User: The target is a GRAM domain-containing protein from Lentilactobacillus senioris, possibly just one domain of it, and the binder is an antibody Fv.

Target: MQDQMNGLQGTVTLGNNGIEFERQFKNGFIQIPYNQIEQVQVQIAFGKFYRGFYLITKDGKKINILTRKTKQVIHVFNRKLENGQIVRYRRNQK

Starting Fv: VH: QVKLVESGGGVVQPGRSLRLSCEASGFAVRKRNMHWVRQAPGKGLEWVAVIIRDGRLKYYADSVKGRFTISRDNSKNTVFMQMDSLRAEDTAVYYCHRPPEPDKGDPDYWGQGTLVTVSS VL: DIQMTQSPSTLSASVGDRVTITCRASQSIGDQLAWYQQKAGKAPKLLIYKASNLDSGVPSRFSGSGSETDFTLTISSLQPDDVATYYCQQDVLAPYTFGQGTKVEIK

Computed backbone of the complex, before any changes:
Amino acid sequence: MQDQMNGLQGTVTLGNNGIEFERQFKNGFIQIPYNQIEQVQVQIAFGKFYRGFYLITKDGKKINILTRKTKQVIHVFNRKLENGQIVRYRRNQK
Amino acid sequence: QVKLVESGGGVVQPGRSLRLSCEASGFAVRKRNMHWVRQAPGKGLEWVAVIIRDGRLKYYADSVKGRFTISRDNSKNTVFMQMDSLRAEDTAVYYCHRPPEPDKGDPDYWGQGTLVTVSS
Amino acid sequence: DIQMTQSPSTLSASVGDRVTITCRASQSIGDQLAWYQQKAGKAPKLLIYKASNLDSGVPSRFSGSGSETDFTLTISSLQPDDVATYYCQQDVLAPYTFGQGTKVEIK
Repeated sequence: MQDQMNGLQGTVTLGNNGIEFERQFKNGFIQIPYNQIEQVQVQIAFGKFYRGFYLITKDGKKINILTRKTKQVIHVFNRKLENGQIVRYRRNQK
Repeated sequence: QVKLVESGGGVVQPGRSLRLSCEASGFAVRKRNMHWVRQAPGKGLEWVAVIIRDGRLKYYADSVKGRFTISRDNSKNTVFMQMDSLRAEDTAVYYCHRPPEPDKGDPDYWGQGTLVTVSS
Repeated sequence: DIQMTQSPSTLSASVGDRVTITCRASQSIGDQLAWYQQKAGKAPKLLIYKASNLDSGVPSRFSGSGSETDFTLTISSLQPDDVATYYCQQDVLAPYTFGQGTKVEIK
């Protein structure tokens, strides 16, 4: 099963220095260093199911990651980031 | 010698505003994520808000979102909570909280709290 | 929000008794659970972080166990100084919810 980054299919991997994404068919690679992550907004479906997350980077980019590994990724983020950086995703509505 | 001192509590009518302060000593507030936690009389603890150490990001409990604003003034080494449109259910002791960083040997610190009473 | 449910709400025991308090999360939180002690009229005090690690200066009669959704705080031999209300809190993601508390009393 393929993971997604901003709708592109590929594979999410947790490296020592950052979260990594390799596009399907080796069509690209990106690493987002942990120290460039400002906030992680965790997507919870049906009130209890970890679906994925948004990464908010220090330069203001918002990156959508969908993966079946979301629980494992949150565990790593809790070790690599600080308390207060990991939050529940909320839809922007009035 | 880390110390947190809350102030600004009092008795107000519903619909009014209050501003709480948490003055820190022994560390710089801009370097830490800082939280507010409240406790209604005779009730349990309720997490309220966090300001992330760089001050750009803030997060609130659903019960206060849209009415409360956490902020800080680094020159006064103070965290604030502006509380607007107060309701009776906001009656509580409000604690300023700096969670531990056990990997760095940083202990858990709480202020002694400031009481807010919202009644007609 | 991740709901934290503590049991029991109130517990009365004799000095020397083994006391067990449970905390259940509505979804997995890994090991990201803290236990706090609060004595009447005082701010809370951290006892245990990451489910099982004693905070500095906490008596060794306190211990924590569990992972994922089910967690336990144990006092191996209850002392008068342990009369307090105990709270669990998840710290995996905000809102950082607390359990409703367990009041411990001496008979």

What is the site like?

Reply: It spans a helical stretch from K71 to R79, the loop and strand that follow, and nearby residues from E38 to Y50. Numbering runs sequentially along each chain, without an antibody scheme. All structures and outcomes here are computed by a prediction model, not measured in an assay.

User: What does light Q27R do in CDR-L1?

Reply: The modelled interaction gets much weaker. Light Q27 lies against target K48 and Y50 and hydrogen-bonds to Y50. The mutant has no reliable placement, but arginine beside K48 plausibly brings repulsion.

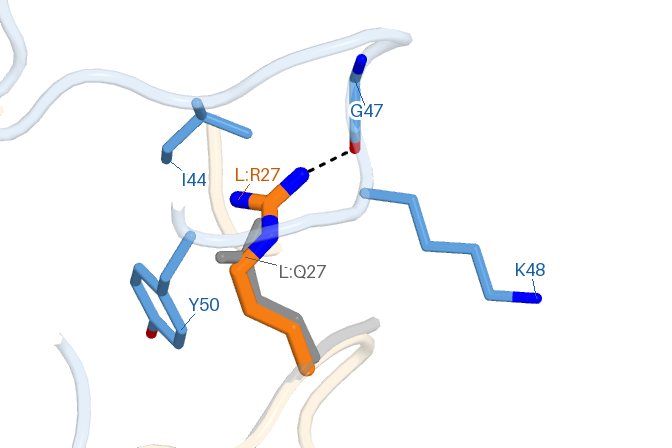
Light Q27R near target K48 and Y50, with the old side chain gray, the new one orange and target residues blue. These views use one predicted model apiece and draw its polar contacts as dashes; the text counts only contacts that most of the models share.

User: And heavy Y59I, in CDR-H2?

Reply: Predicted affinity is far lower. The tyrosine rests on target V87 and R90 and hydrogen-bonds to R90 and the R88 backbone. Isoleucine lacks its reach and hydroxyl, which may be why the model cannot settle on a complex.

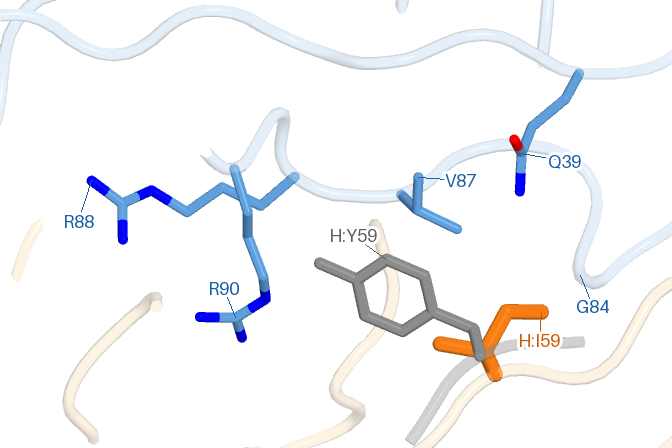
Heavy Y59I beside target V87, R88 and R90.

User: How does light G30N fare in CDR-L1?

Reply: It outperforms the start in silico and becomes the working design. Glycine makes no lasting contact, whereas asparagine hydrogen-bonds to the target K71 backbone and touches H75, apparently adding a hold on the helix.

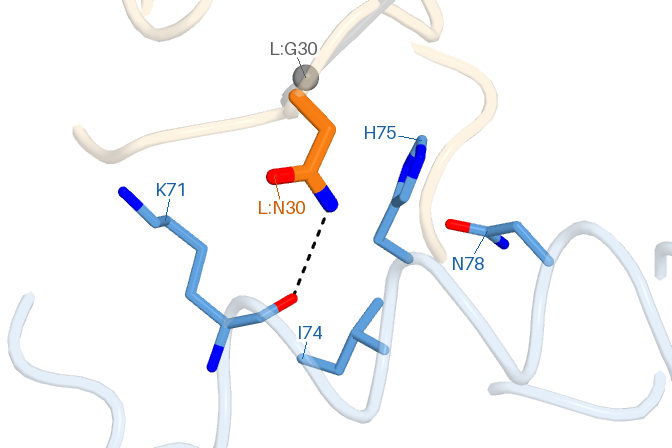
Light G30N next to target K71 and H75.

User: What about heavy Y59E/light S28N?

Reply: This mutant is far less likely to bind, by the model, and its position is unresolved. It removes the tyrosine and alters CDR-L1 where serine touches target K71 and bonds through its backbone to Y50. The two effects cannot be separated.

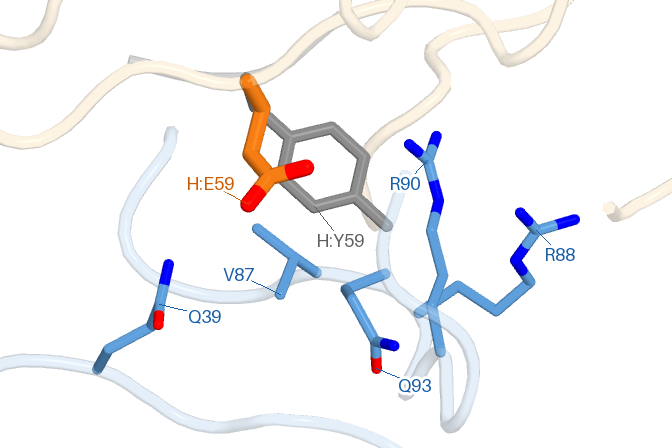
Heavy Y59E with target V87, R88 and R90.

User: Light Y96F, in CDR-L3?

Reply: Predicted affinity is lower. Tyrosine hydrogen-bonds to the target G84 backbone, while phenylalanine only leans against N83 and G84. New bonds from light Q27 and D91 seem not to make up for the missing hydroxyl.

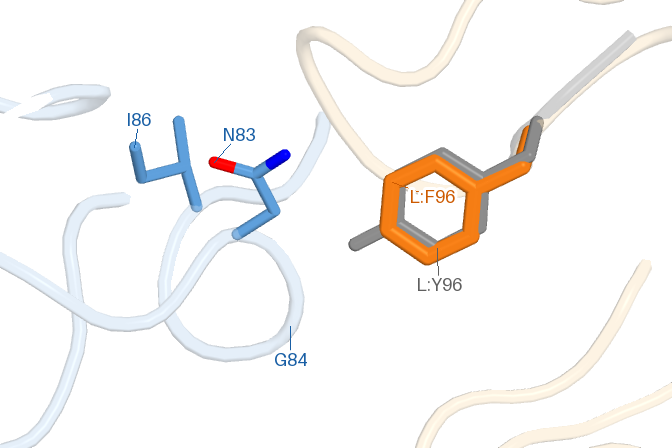
Light Y96F near target N83, G84 and I86.

User: And light V92Q, in the same loop?

Reply: The modelled interaction is essentially unchanged, so valine stays. Glutamine keeps the backbone hydrogen bond to target N78, adds bonds to Y50 and N78, and touches I74. The contacts don't explain why that brings no gain.

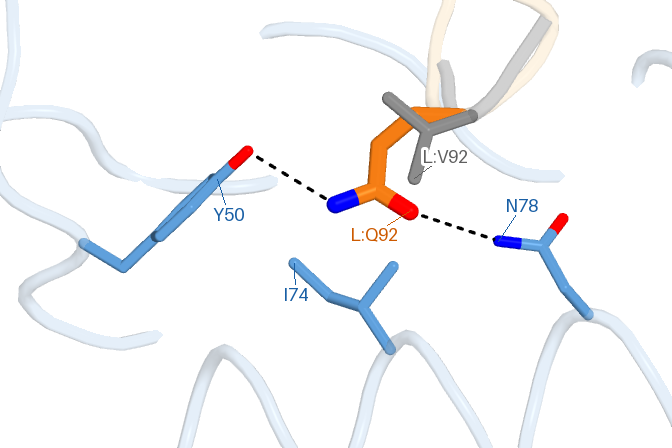
Light V92Q among target Y50, I74 and N78.

User: What happens with light L93N/Y96F?

Reply: It underperforms badly in silico, with no dependable binding geometry. Light L93 normally nestles among target V42, I86, V87 and R88, a largely greasy patch ill suited to asparagine. That probably compounds the loss of the tyrosine hydroxyl.

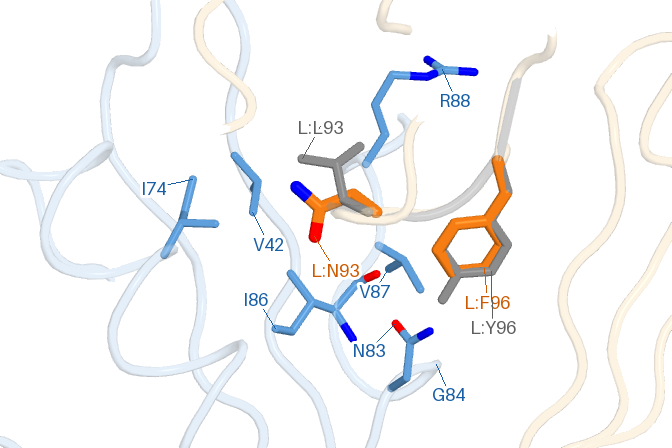
Light L93N/Y96F laid onto the earlier design's pose, near target V42, G84, I86 and V87.

User: Heavy G55S, in CDR-H2?

Reply: The modelled interaction gets stronger, and the working design adopts it. Serine hydrogen-bonds to target E38, where glycine has no steady partner. Heavy R32 also gains a salt bridge and heavy N33 a backbone bond to target E82, though heavy R53 and light Q27 lose some packing. The benefit may thus be partly indirect.

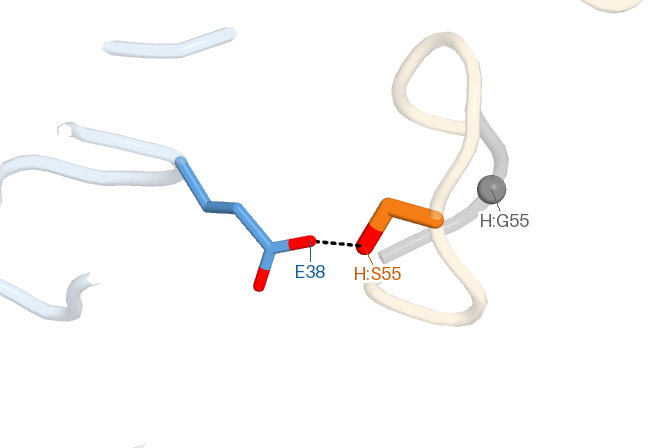
Heavy G55S by target E38, with the old binder laid onto the new pose.

User: How about heavy R53K/light V92I?

Reply: Predicted affinity is higher, and both substitutions carry forward. In CDR-H2, lysine preserves arginine's salt bridge to target E82. Isoleucine keeps the backbone bond to N78 and reaches the nonpolar I74. That packing could help, but neither substitution is tested alone.

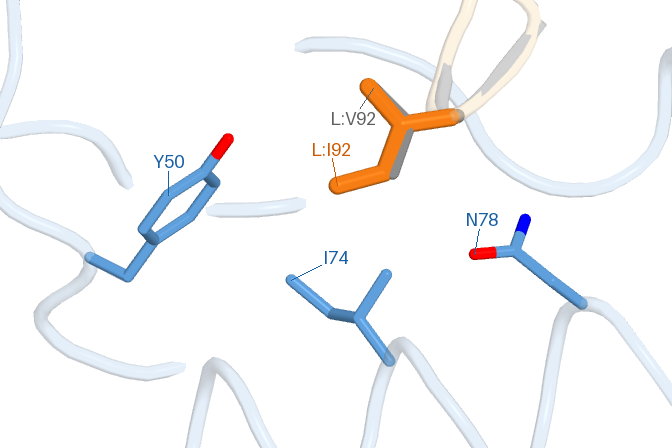
Light V92I with target Y50, I74 and N78.

User: What does light N30V do?

Reply: By the model, binding becomes much less likely. Valine touches target K71 and H75 but cannot form asparagine's hydrogen bond to the K71 backbone. The newer heavy R32 and N33 links to E82 also vanish. Despite added packing elsewhere, filling this space seems insufficient without a polar group.

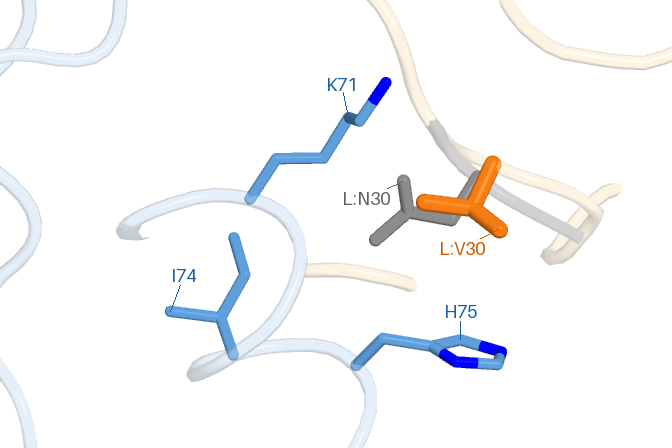
Light N30V beside target K71 and H75.

User: And light L93S/Y96R?

Reply: The modelled interaction is far weaker, and the complex is left uncertain. Serine is too small to replace leucine's nonpolar packing. Arginine displaces a tyrosine that now bonds to the backbone of both target G84 and I86. Either could be responsible.

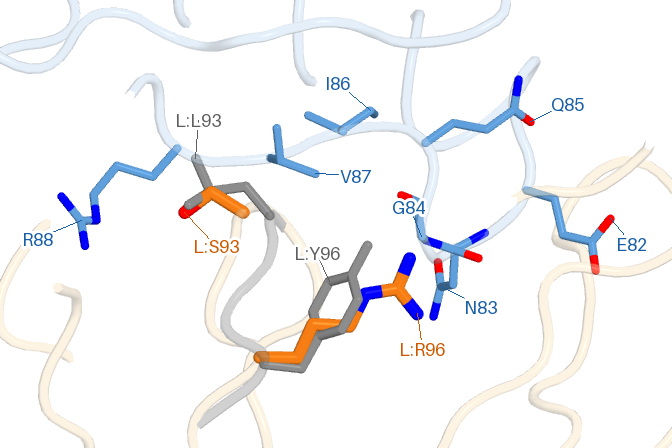
Light L93S/Y96R laid onto the earlier design's pose, near target G84, I86, V87 and R88.

User: Heavy P102A, in CDR-H3?

Reply: It underperforms the working design in silico. Proline sits against target R79, L81 and E82, whereas alanine only grazes N78 and L81. The same heavy R32 and N33 links to E82 disappear. The ring probably supplies both surface and loop rigidity.

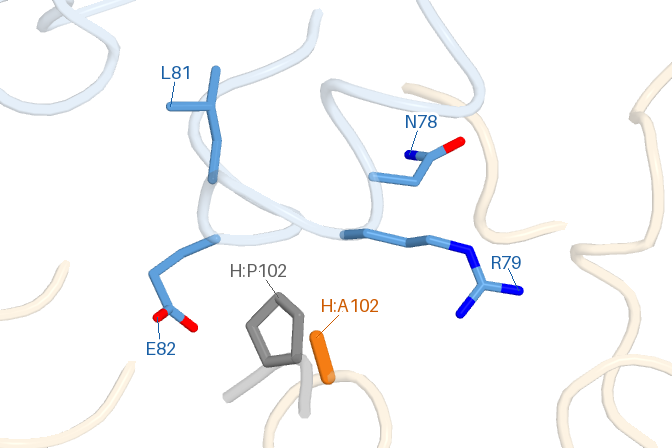
Heavy P102A near target R79, L81 and E82.

User: What about heavy S55N?

Reply: Predicted affinity drops sharply. Asparagine merely brushes target E38 and N83, losing serine's hydrogen bond to E38. Those E82 links go again, although light Q27 and Q32 gain contacts. The larger amide may fit poorly where a small hydroxyl works.

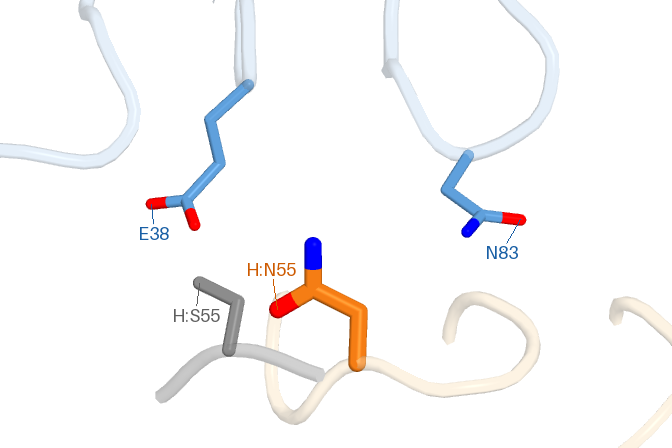
Heavy S55N with target E38 and N83.

User: Heavy N33I, in CDR-H1?

Reply: The mutant is less likely to bind, by the model. Asparagine hydrogen-bonds to the backbone of target E82 and N83, while isoleucine only touches E82. Heavy R32's salt bridge and heavy H35's bond to N83 also go, suggesting that the amide supports a polar network.

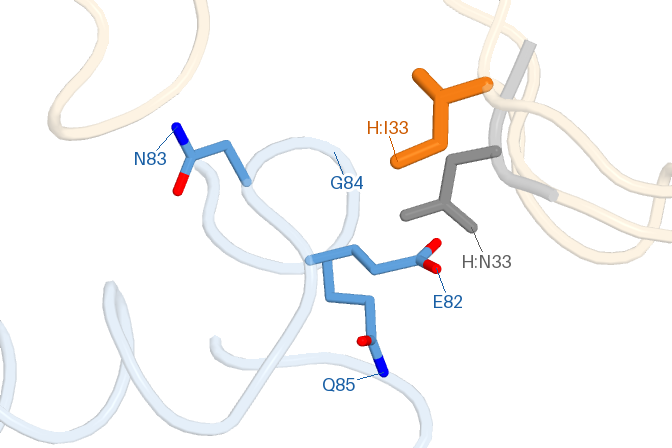
Heavy N33I next to target E82 and N83.

User: How does heavy L57V/Y59E fare?

Reply: The modelled interaction gets weaker. In CDR-H2, valine keeps leucine's contacts with target E38 and Q39. Glutamate touches V87 but loses tyrosine's bonds to R88 and R90, and forms no salt bridge with either. That makes it the likelier cause, though the pair leaves this unproven.

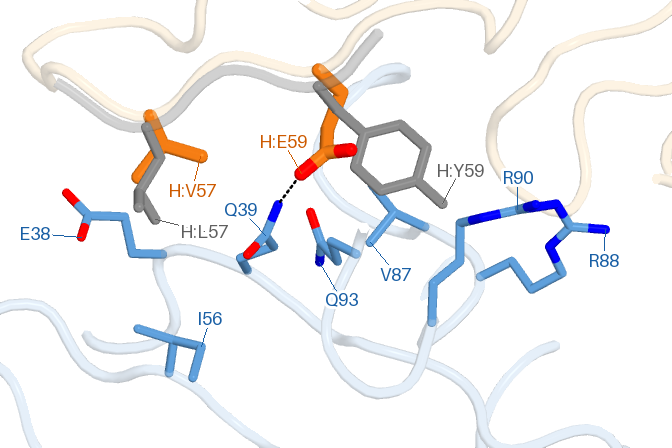
Heavy L57V/Y59E with target E38, Q39, V87, R88 and R90.

User: And light I92L?

Reply: It underperforms by a wide margin in silico. Leucine still touches target I74, but the backbone bond to N78, shared by valine, glutamine and isoleucine, is gone. So are light D31's salt bridge to R79 and light D91's bond to N83. Leucine's shape may shift the loop.

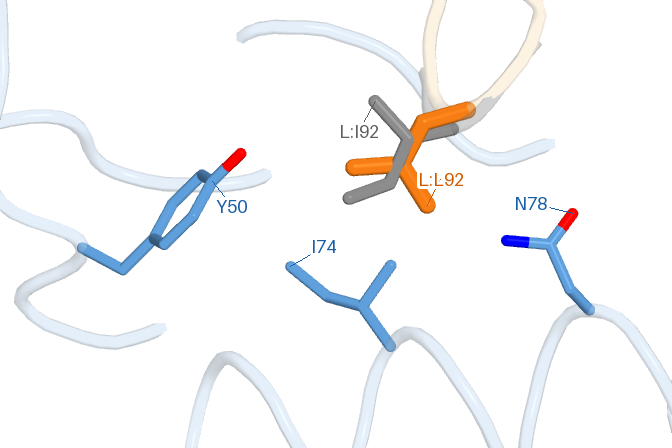
Light I92L among target Y50, I74 and N78.

User: Which design is best overall?

Reply: The one carrying heavy R53K/G55S and light G30N/V92I. Its predicted affinity is far higher than the start's, and its interface is modelled with confidence.

Final Fv: VH: QVKLVESGGGVVQPGRSLRLSCEASGFAVRKRNMHWVRQAPGKGLEWVAVIIKDSRLKYYADSVKGRFTISRDNSKNTVFMQMDSLRAEDTAVYYCHRPPEPDKGDPDYWGQGTLVTVSS VL: DIQMTQSPSTLSASVGDRVTITCRASQSINDQLAWYQQKAGKAPKLLIYKASNLDSGVPSRFSGSGSETDFTLTISSLQPDDVATYYCQQDILAPYTFGQGTKVEIK

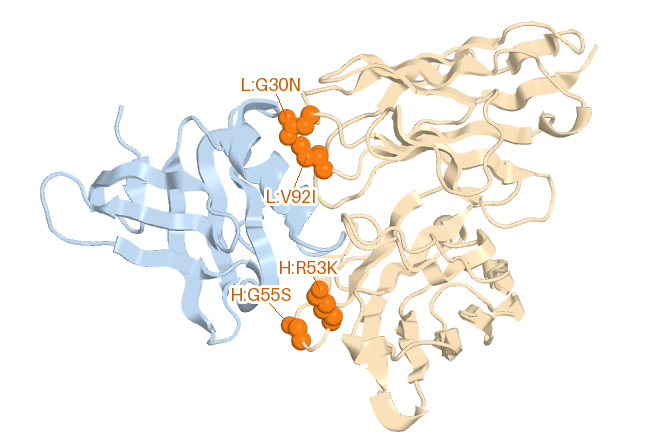
The whole final complex, with the target pale blue, the binder pale orange and side chains that differ from the start as orange spheres.

User: What does this target want from a binder?

Reply: Along the V87 to R90 stretch, the predictions favor tyrosine at heavy 59 and leucine at light 93, though the latter is only changed in pairs. The E82 to G84 loop suits backbone hydrogen bonds from heavy N33 and light Y96, packing from heavy P102, and positive partners for E82 at heavy 32 and 53.

On the helix, they favor asparagine at light 30 and a residue at light 92 that keeps the backbone bond to N78, as isoleucine does. Target E38 suits a small hydroxyl at heavy 55.

They argue against arginine at light 27, leucine at light 92, asparagine at heavy 55 and alanine at heavy 102, and against trading hydrogen-bonding side chains for purely nonpolar ones.